Designing an antibody Fv against the carboxysome shell protein CcmK2

Target, CcmK2 from Synechocystis sp.: SIAVGMIETRGFPAVVEAADSMVKAARVTLVGYEKIGSGRVTVIVRGDVSEVQASVSAGIEAANRVNGGEVLSTHIIARPHENLEYVLPIRYTEEVEQFRTY

Starting Fv, numbered sequentially along each chain: VH: QVQLVQSGAEVKKPGSSVKVSCKASGYIFSKYFIHWVRQAPGQGLEWMGIISPKLGMPYYNQRFKGRVTITADESTSTAYMELSSLRSEDTAVYYCARHGDVQGSLDYWGQGTLVTVSS VL: DIVMTQTPLSLSVTPGQPASISCRSSQSLLDSKGNNLLHWYLQKPGQSPQLLIYKASNRASGVPDRFSGSGSGTDFTLKISRVEAEDVGVYYCMQSLQDPYTFGQGTKLEIK

The predicted pose of the binder on its target:
């Protein structure tokens, strides 16, 4: 459950469609959204690496179907360094624990 | 049949907060994003933010710098917008609006809620 | 932020005559699929805005065919072929390509 998956889109609607598909397609936990700048928004999920890979694949398809949506980048970090939580909103906080599936 | 019904007008003092409700009916609430837009007297429209009721996750116009909180309650089909640290320039009509079919348009609007900030 | 500039800001039209409103964006509103994410709203006196045109040229449900939209990229036009008394109000363009979503200043249409 330590892997991190990220999809960055142009605009919030596309990243929400990605997030919805990501959590439905695999056993991952949505841990946050991050505005990177200039209309770019990133959704972040966590889970086992194989689940994160399936999740990101599904999210890309969903985001690309949205009018005005565009996938700008994706990243998968199989074993993130422990300090990554101080830079990105990837902690299992009290607010996201209710959505944690694994 | 789609309706967005907002809470009534409010008069507030500077420094206080206001919470406006927007009750949706006539469609599946969780399928559509809700936007908040305001209009100062005699002025144009200003976008405040958006929420996904399904994910419960909002996204804000940075111009409000953490003063705005947007939430949604699926059980009551109601979206909320709270604006804190009110100033006289926050006097405006506040609208909720539904995000049309993932096309980026705002297809249905609430009736508006006048918030007056005065001492 | 994408700046949306409308011209004219005020328009006085004899009933039955055409009207034209321009909207220009500070950057292209084309998405990667070729859609123009530009929308037009009418705010009649004392009412909430209502959607007229979405994605530059598509009429919303219930909007009369005397309303039409055109343009692409940065330059867009809303036309009313024959203005009627019910068309009075303020017209706004809005872009939804990127946050924050932004509106033009509005064009007030009056009947003379």
């Amino acid at each position: 459950s330590i892997a991190v998956g990220m999809i960055e889109t142009r605009g919030f609607p596309a990243v929400v469609e990605a997030a919805d598909s990501m959590v439905k397609a695999a056993r991952v936990t949505l841990v946050g959204y991050e505005k990177i700048g200039s209309g770019r928004v990133t959704v972040i999920v966590r889970g086992d690496v194989s689940e994160v890979q399936a999740s990101v694949s599904a999210g890309i398809e969903a985001a690309n179907r949205v009018n005005g949506g565009e996938v700008l980048s994706t990243h998968i970090i199989a074993r993130p360094h422990e300090n990554l939580e101080y830079v990105l909103p990837i902690r299992y906080t009290e607010e996201v624990e209710q959505f944690r599936t694994y | 049949q789609v309706q967005l019904v907002q809470s009534g007008a409010e008069v507030k003092k500077p420094g206080s907060s206001v919470k406006v409700s927007c009750k949706a009916s006539g469609y599946i609430f969780s399928k559509y994003f809700i936007h908040w837009v305001r209009q100062a007297p005699g002025q144009g429209l200003e976008w405040m933010g958006i929420i996904s009721p399904k994910l419960g996750m909002p996204y804000y116009n940075q111009r409000f710098k953490g003063r705005v909180t947007i939430t949604a309650d699926e059980s009551t089909s109601t979206a909320y917008m709270e604006l804190s640290s009110l100033r006289s320039e926050d006097t405006a009509v506040y609208y909720c609006a539904r995000h049309g079919d993932v096309q980026g348009s705002l297809d249905y609007w609430g009736q508006g809620t006048l918030v007056t900030v005065s001492s | 932020d994408i700046v949306m500039t409308q011209t004219p800001l005020s328009l006085s039209v004899t009933p039955g005559q055409p009207a034209s409103i321009s909207c220009r964006s500070s950057q292209s509103l084309l998405d990667s699929k070729g859609n123009n994410l530009l929308h037009w709203y009418l705010q009649k006196p004392g009412q909430s805005p209502q959607l007229l045109i979405y994605k530059a040229s598509n009429r919303a449900s219930g909007v009369p065919d005397r309303f039409s939209g055109s343009g692409s990229g940065t330059d867009f036009t809303l036309k009313i072929s024959r203005v009627e008394a019910e068309d009075v109000g303020v017209y706004y363009c809005m872009q939804s390509l990127q946050d924050p979503y932004t509106f033009g200043q509005g064009t007030k249409l009056e009947i003379k």

All structures and outcomes here come from computation, not from laboratory measurement.

1. Heavy-chain I50L+M57Y is predicted to impair binding relative to the start, which remains the working design. In CDR-H2, I50 rests against target F12, and M57 against target L30 and Y33. The variant cannot be placed reliably on the target. Altered branching or a bulky ring may fit these hydrophobic contacts poorly, but neither swap can be blamed alone.

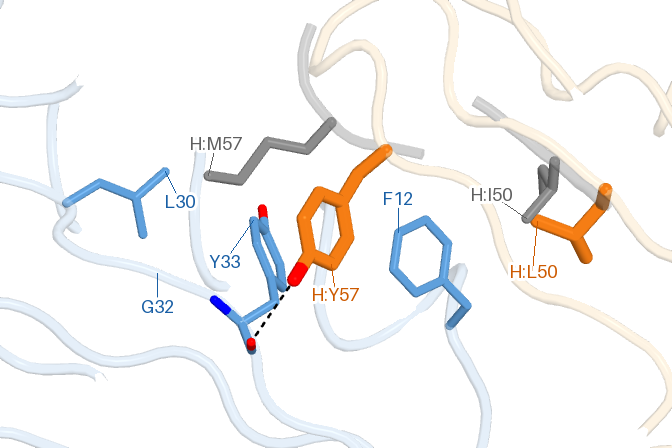
Heavy-chain I50L+M57Y near target F12, L30 and Y33, with old side chains gray, new ones orange and target residues blue. Only one of the repeated predictions is pictured each time, with dashes for its possible hydrogen bonds; the text counts only contacts that most of the models share.

2. Light-chain N35I is predicted to impair binding, though with some doubt, and is not kept. The CDR-L1 asparagine hydrogen-bonds to target N67, which an isoleucine side chain cannot do. That loss may matter here, but the variant's position on the target is uncertain.

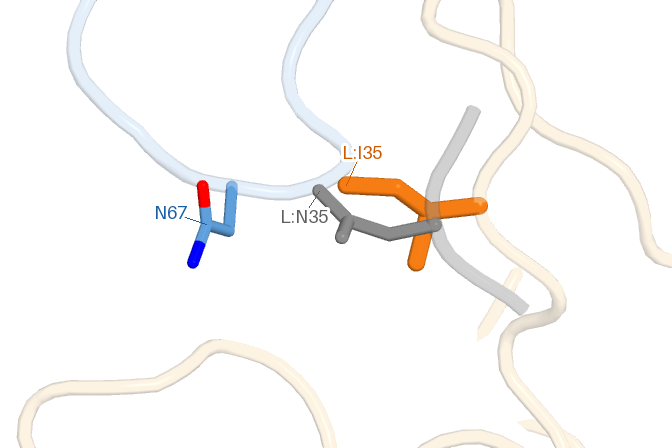
Light-chain N35I beside target N67.

3. For heavy-chain S52F, the prediction is impaired binding. The small CDR-H2 serine sits against target V16, where a phenyl ring may lack room. No dependable model of the new complex is available to confirm this, and serine stays.

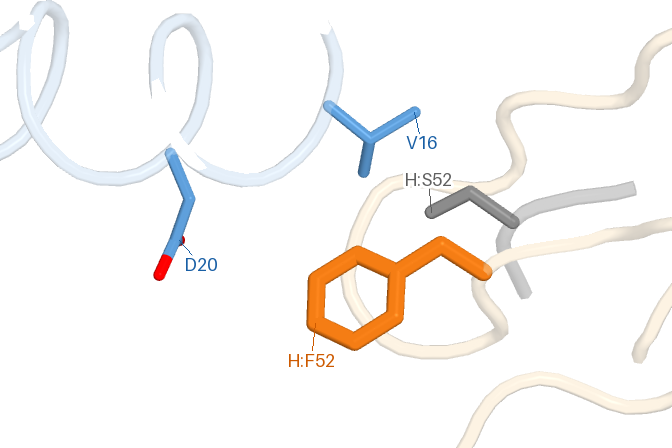
Heavy-chain S52F with target V16 and D20.

4. Light-chain K33Q+Q98N is predicted to impair binding. K33 in CDR-L1 hydrogen-bonds to the backbone of target N64 and V66, while Q98 in CDR-L3 only grazes target R10, S38 and G39. The shorter replacements may lack the necessary reach, but their contacts are unresolved and their effects cannot be separated. Both are dropped.

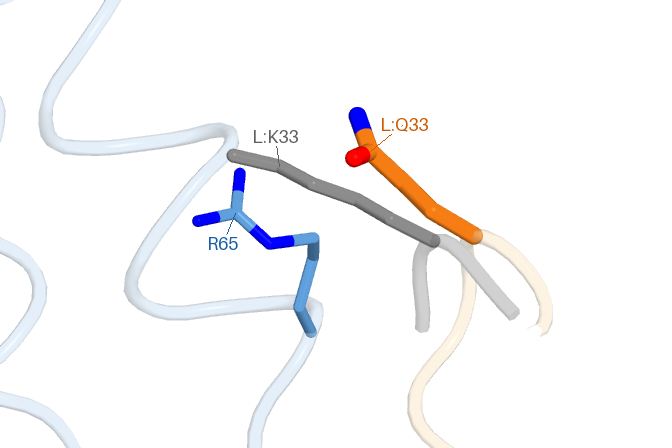
Light-chain K33Q near target R65, with the old binder superimposed on the new pose.

5. Swapping in heavy-chain F33Q is predicted to impair binding. The CDR-H1 phenylalanine covers target P13 and V16, a nonpolar patch that presumably suits a ring better than a polar amide. The variant yields no trustworthy bound arrangement, and F33 remains.

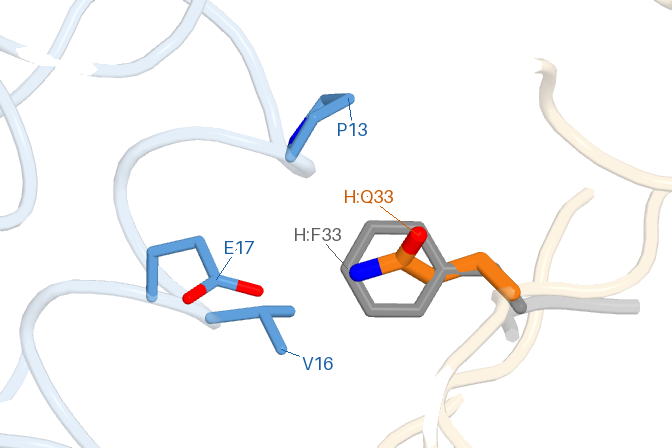
Heavy-chain F33Q with target P13, V16 and E17.

6. Heavy-chain H99I + light-chain D99E is predicted to improve binding and becomes the working design. In CDR-H3, histidine lies against target P13, whereas isoleucine makes no lasting contact. In CDR-L3, aspartate only brushes target G39, whereas glutamate meets target G11 and F12 and hydrogen-bonds to the F12 backbone. Its extra methylene plausibly supplies the reach, although this pair alone cannot assign credit.

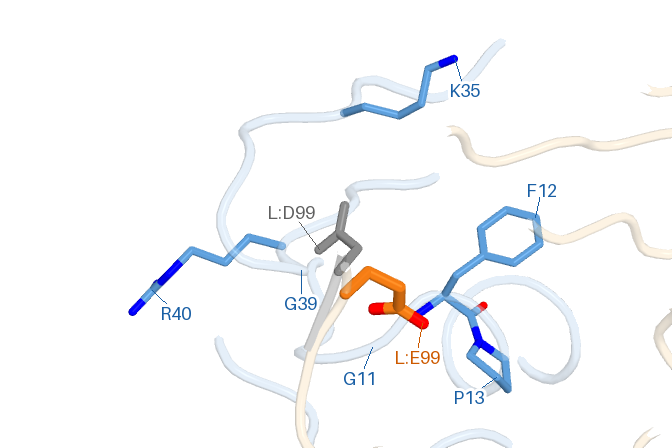
Light-chain D99E among target G11, F12, P13 and G39.

7. Light-chain N35I, made in the new working design, is predicted to leave binding about the same. Here asparagine and isoleucine alike only skim target N67, so there is no hydrogen bond to lose, which may explain the difference from variant 2. Elsewhere, heavy-chain Q103 gains a hydrogen bond to the target N67 backbone, and light-chain L37 loses contact with target G68. N35 stays.

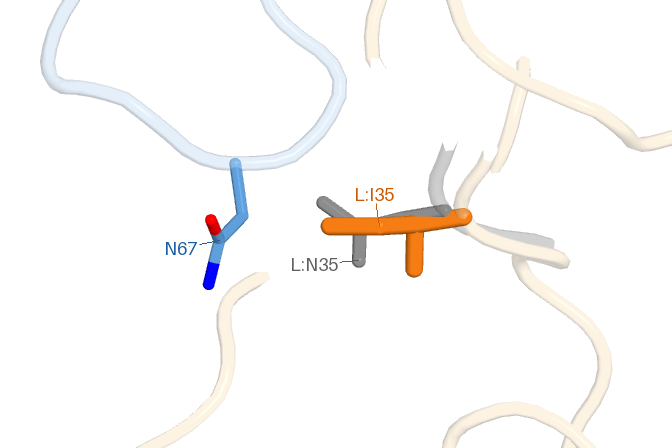
Light-chain N35I next to target N67.

8. Heavy-chain P58E is predicted to improve binding and is carried forward. This CDR-H2 proline offers only a backbone hydrogen bond to target Y33. Glutamate keeps that bond and adds a backbone bond to target K35, while its side chain hydrogen-bonds to Y33 and forms a salt bridge with K35. The gain likely reflects what proline lacks: a backbone NH available to the target strand, and a charge that complements the lysine.

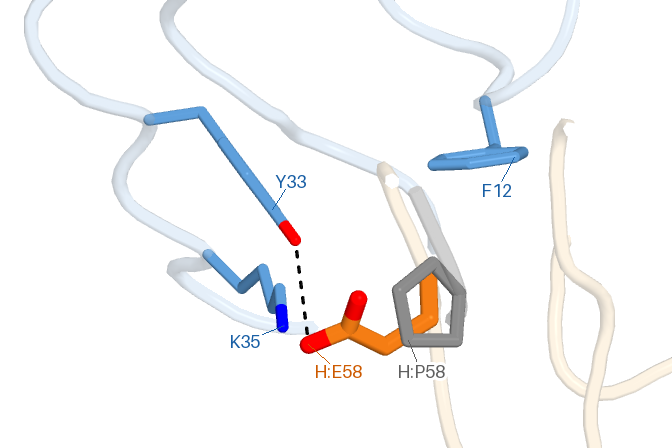
Heavy-chain P58E with target F12, Y33 and K35.

9. Together, heavy-chain Y59S + light-chain K55Q are predicted to impair binding, and neither is kept. The CDR-H2 tyrosine nestles among target F12, K35, G39 and V41 and hydrogen-bonds to the backbone of S38 and G39. Serine retains the F12 contact and bonds to K35, but loses the rest, and the heavy-chain E58 salt bridge disappears. Light-chain position 55 hardly reaches target N67 with either residue, so the lost tyrosine is the likelier cause, though it is not isolated.

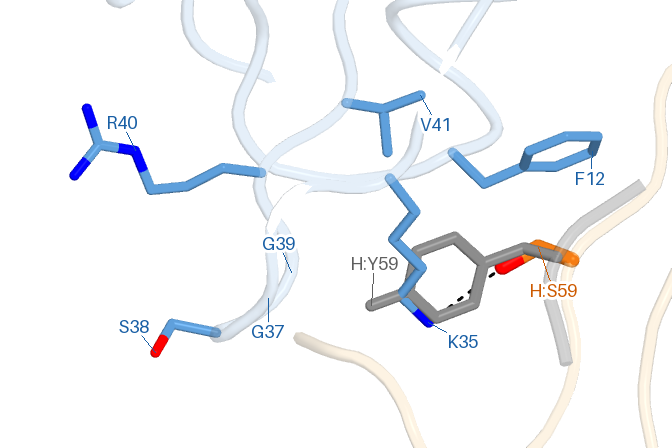
Heavy-chain Y59S amid target F12, K35, S38, G39 and V41.

10. Heavy-chain F33Y + light-chain E99Y is predicted to impair binding severely and is discarded. In the working design, F33 lies against target F12, P13 and V16, while E99 contacts target G11, F12 and G39 and hydrogen-bonds to the backbone there. The variant has no well-defined placement. A hydroxyl on the nonpolar patch, a large ring replacing the carboxylate, or both could be responsible.

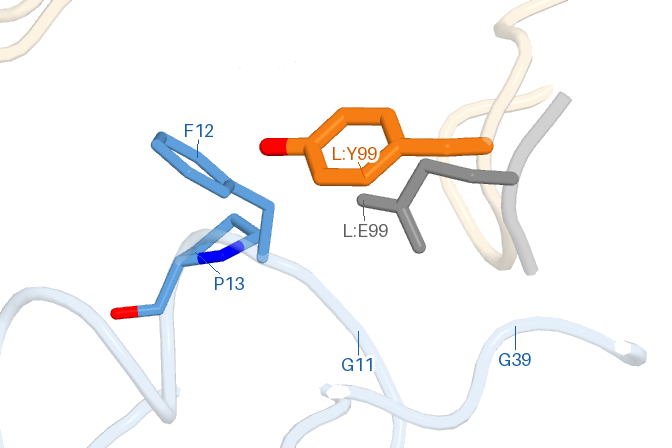
Light-chain E99Y near target G11, F12, P13 and G39.

11. On its own, light-chain K33L is predicted to impair binding. Lysine lies along target R65 and hydrogen-bonds to the backbone of target N64 and V66. Leucine, shorter and without a side-chain donor, only glances off this loop. Together with variant 4, this suggests that the loop's carbonyls favor a long hydrogen-bond donor. Lysine is retained.

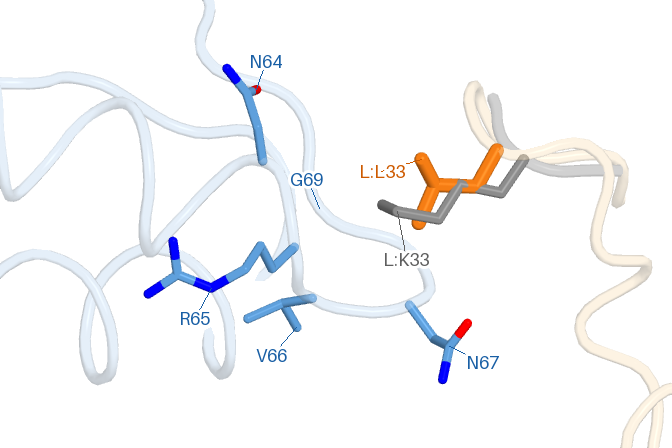
Light-chain K33L beside target N64, R65, V66 and N67.

12. With heavy-chain I34L, predicted binding is essentially unchanged, so I34 stays. Neither residue at this CDR-H1 position engages the target consistently, and the swap preserves size and hydrophobicity. Contacts shift elsewhere, including heavy-chain L55 and M57 meeting target F99, without a net benefit.

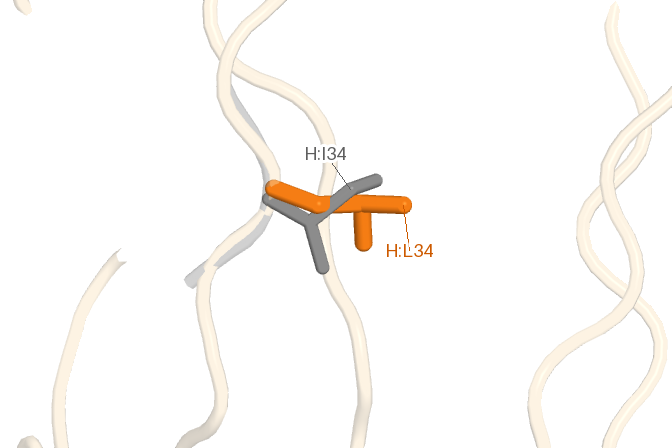
Heavy-chain I34L, with no target residue near enough to show.

13. Heavy-chain I99H+V102G is predicted to improve binding, and both swaps enter the working design. The restored CDR-H3 histidine lightly touches target P13, where isoleucine has no steady partner. Valine only grazes target N67, but glycine makes a backbone hydrogen bond to it. Glycine's flexibility may let the loop approach more closely, although either swap could contribute.

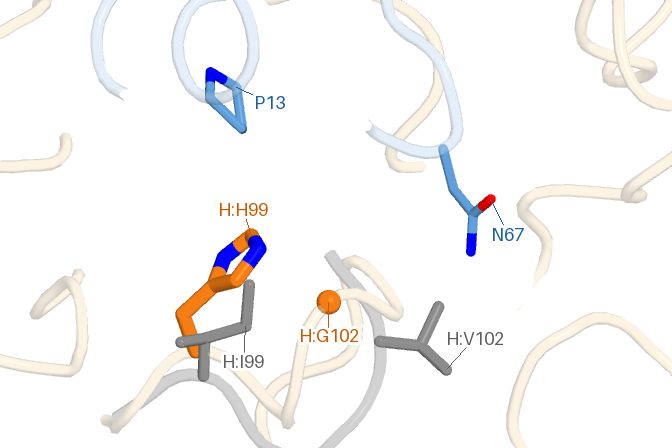
Heavy-chain I99H+V102G with target P13 and N67.

14. Heavy-chain G100S is predicted to have little effect on binding and is not adopted. Neither glycine nor serine holds a target contact at this CDR-H3 position. Light-chain L37 gains contacts with target N67 and G68 while heavy-chain E58 loses its salt bridge, changes that may offset each other.

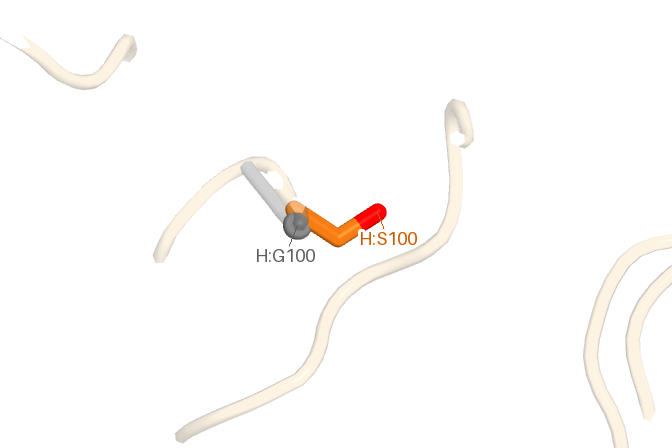
Heavy-chain G100S, with no target residue within drawing range.

15. Heavy-chain Y59E is predicted to impair binding greatly, so tyrosine stays. Glutamate still touches target F12 and K35, but gives up the G39 and V41 contacts and the hydrogen bonds to the S38 and G39 backbone. Neighboring heavy-chain E58 also loses its side-chain bonds to target Y33 and K35. As in variant 9, the site appears to need tyrosine's broad ring and far-reaching hydroxyl, even with a target lysine nearby.

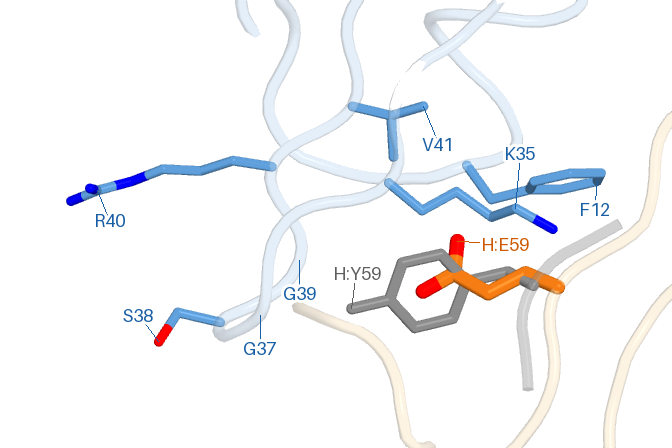
Heavy-chain Y59E among target F12, K35, S38, G39 and V41.

16. For light-chain E99D, the prediction is sharply impaired binding, and glutamate is kept. Aspartate preserves the hydrogen bond to the target F12 backbone but no longer fits against F12 and G39. Heavy-chain F33 also loses target F12, and heavy-chain E58 loses its bonds to target K35. The shorter side chain may hold its bond only by shifting the interface. This single swap supports a role for glutamate in the gain of variant 6.

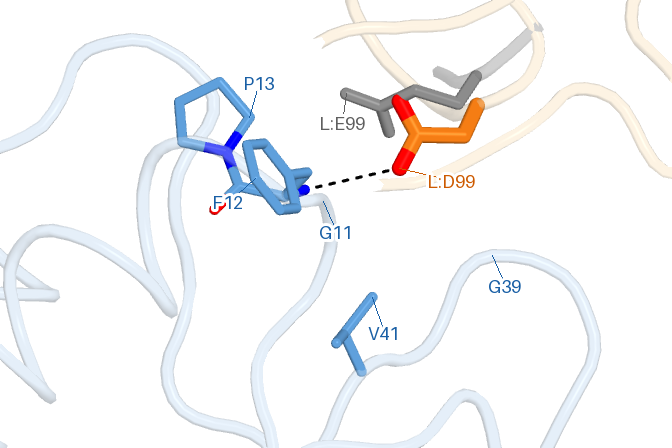
Light-chain E99D near target G11, F12, P13 and G39.

The best design overall is variant 13: VH: QVQLVQSGAEVKKPGSSVKVSCKASGYIFSKYFIHWVRQAPGQGLEWMGIISPKLGMEYYNQRFKGRVTITADESTSTAYMELSSLRSEDTAVYYCARHGDGQGSLDYWGQGTLVTVSS VL: DIVMTQTPLSLSVTPGQPASISCRSSQSLLDSKGNNLLHWYLQKPGQSPQLLIYKASNRASGVPDRFSGSGSGTDFTLKISRVEAEDVGVYYCMQSLQEPYTFGQGTKLEIK

It differs from the start by heavy-chain P58E+V102G and light-chain D99E, with heavy-chain position 99 back to histidine. It is predicted to bind far better than the start, and its modelled interface is moderately confident.

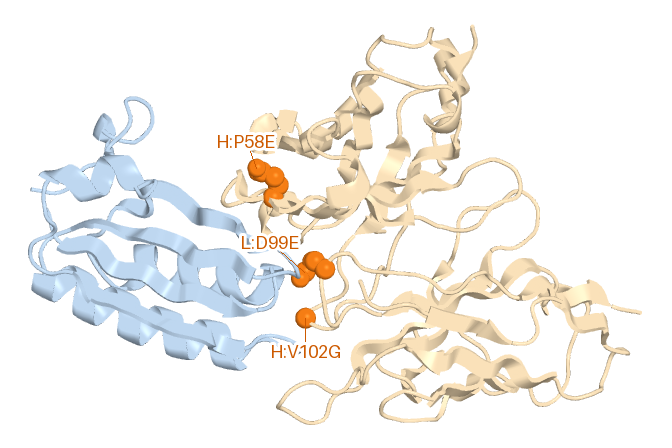
The final complex, with the target pale blue, the binder pale orange and the side chains that differ from the start as orange spheres.

The predictions favor a binder that surrounds target F12, P13 and V16 with nonpolar side chains, here heavy-chain F33, I50, L55 and M57, with a small residue at heavy-chain 52. Heavy-chain 59 favors tyrosine, which combines ring packing with bonds to the target backbone. Glutamate suits heavy-chain 58, facing target Y33 and K35, and light-chain 99, where length appears to matter even at equal charge. Along the target loop from N64 to G68, the models favor hydrogen-bonding partners: light-chain K33 and D31, less certainly light-chain N35, and the backbone of heavy-chain G102.

The predictions argue against bulk at heavy-chain 52, a polar amide at heavy-chain 33, removing the ring at heavy-chain 59, shortening light-chain E99 and making light-chain 33 nonpolar. Conservative swaps at heavy-chain 34 and 100, which lack steady target contacts, bring no predicted gain.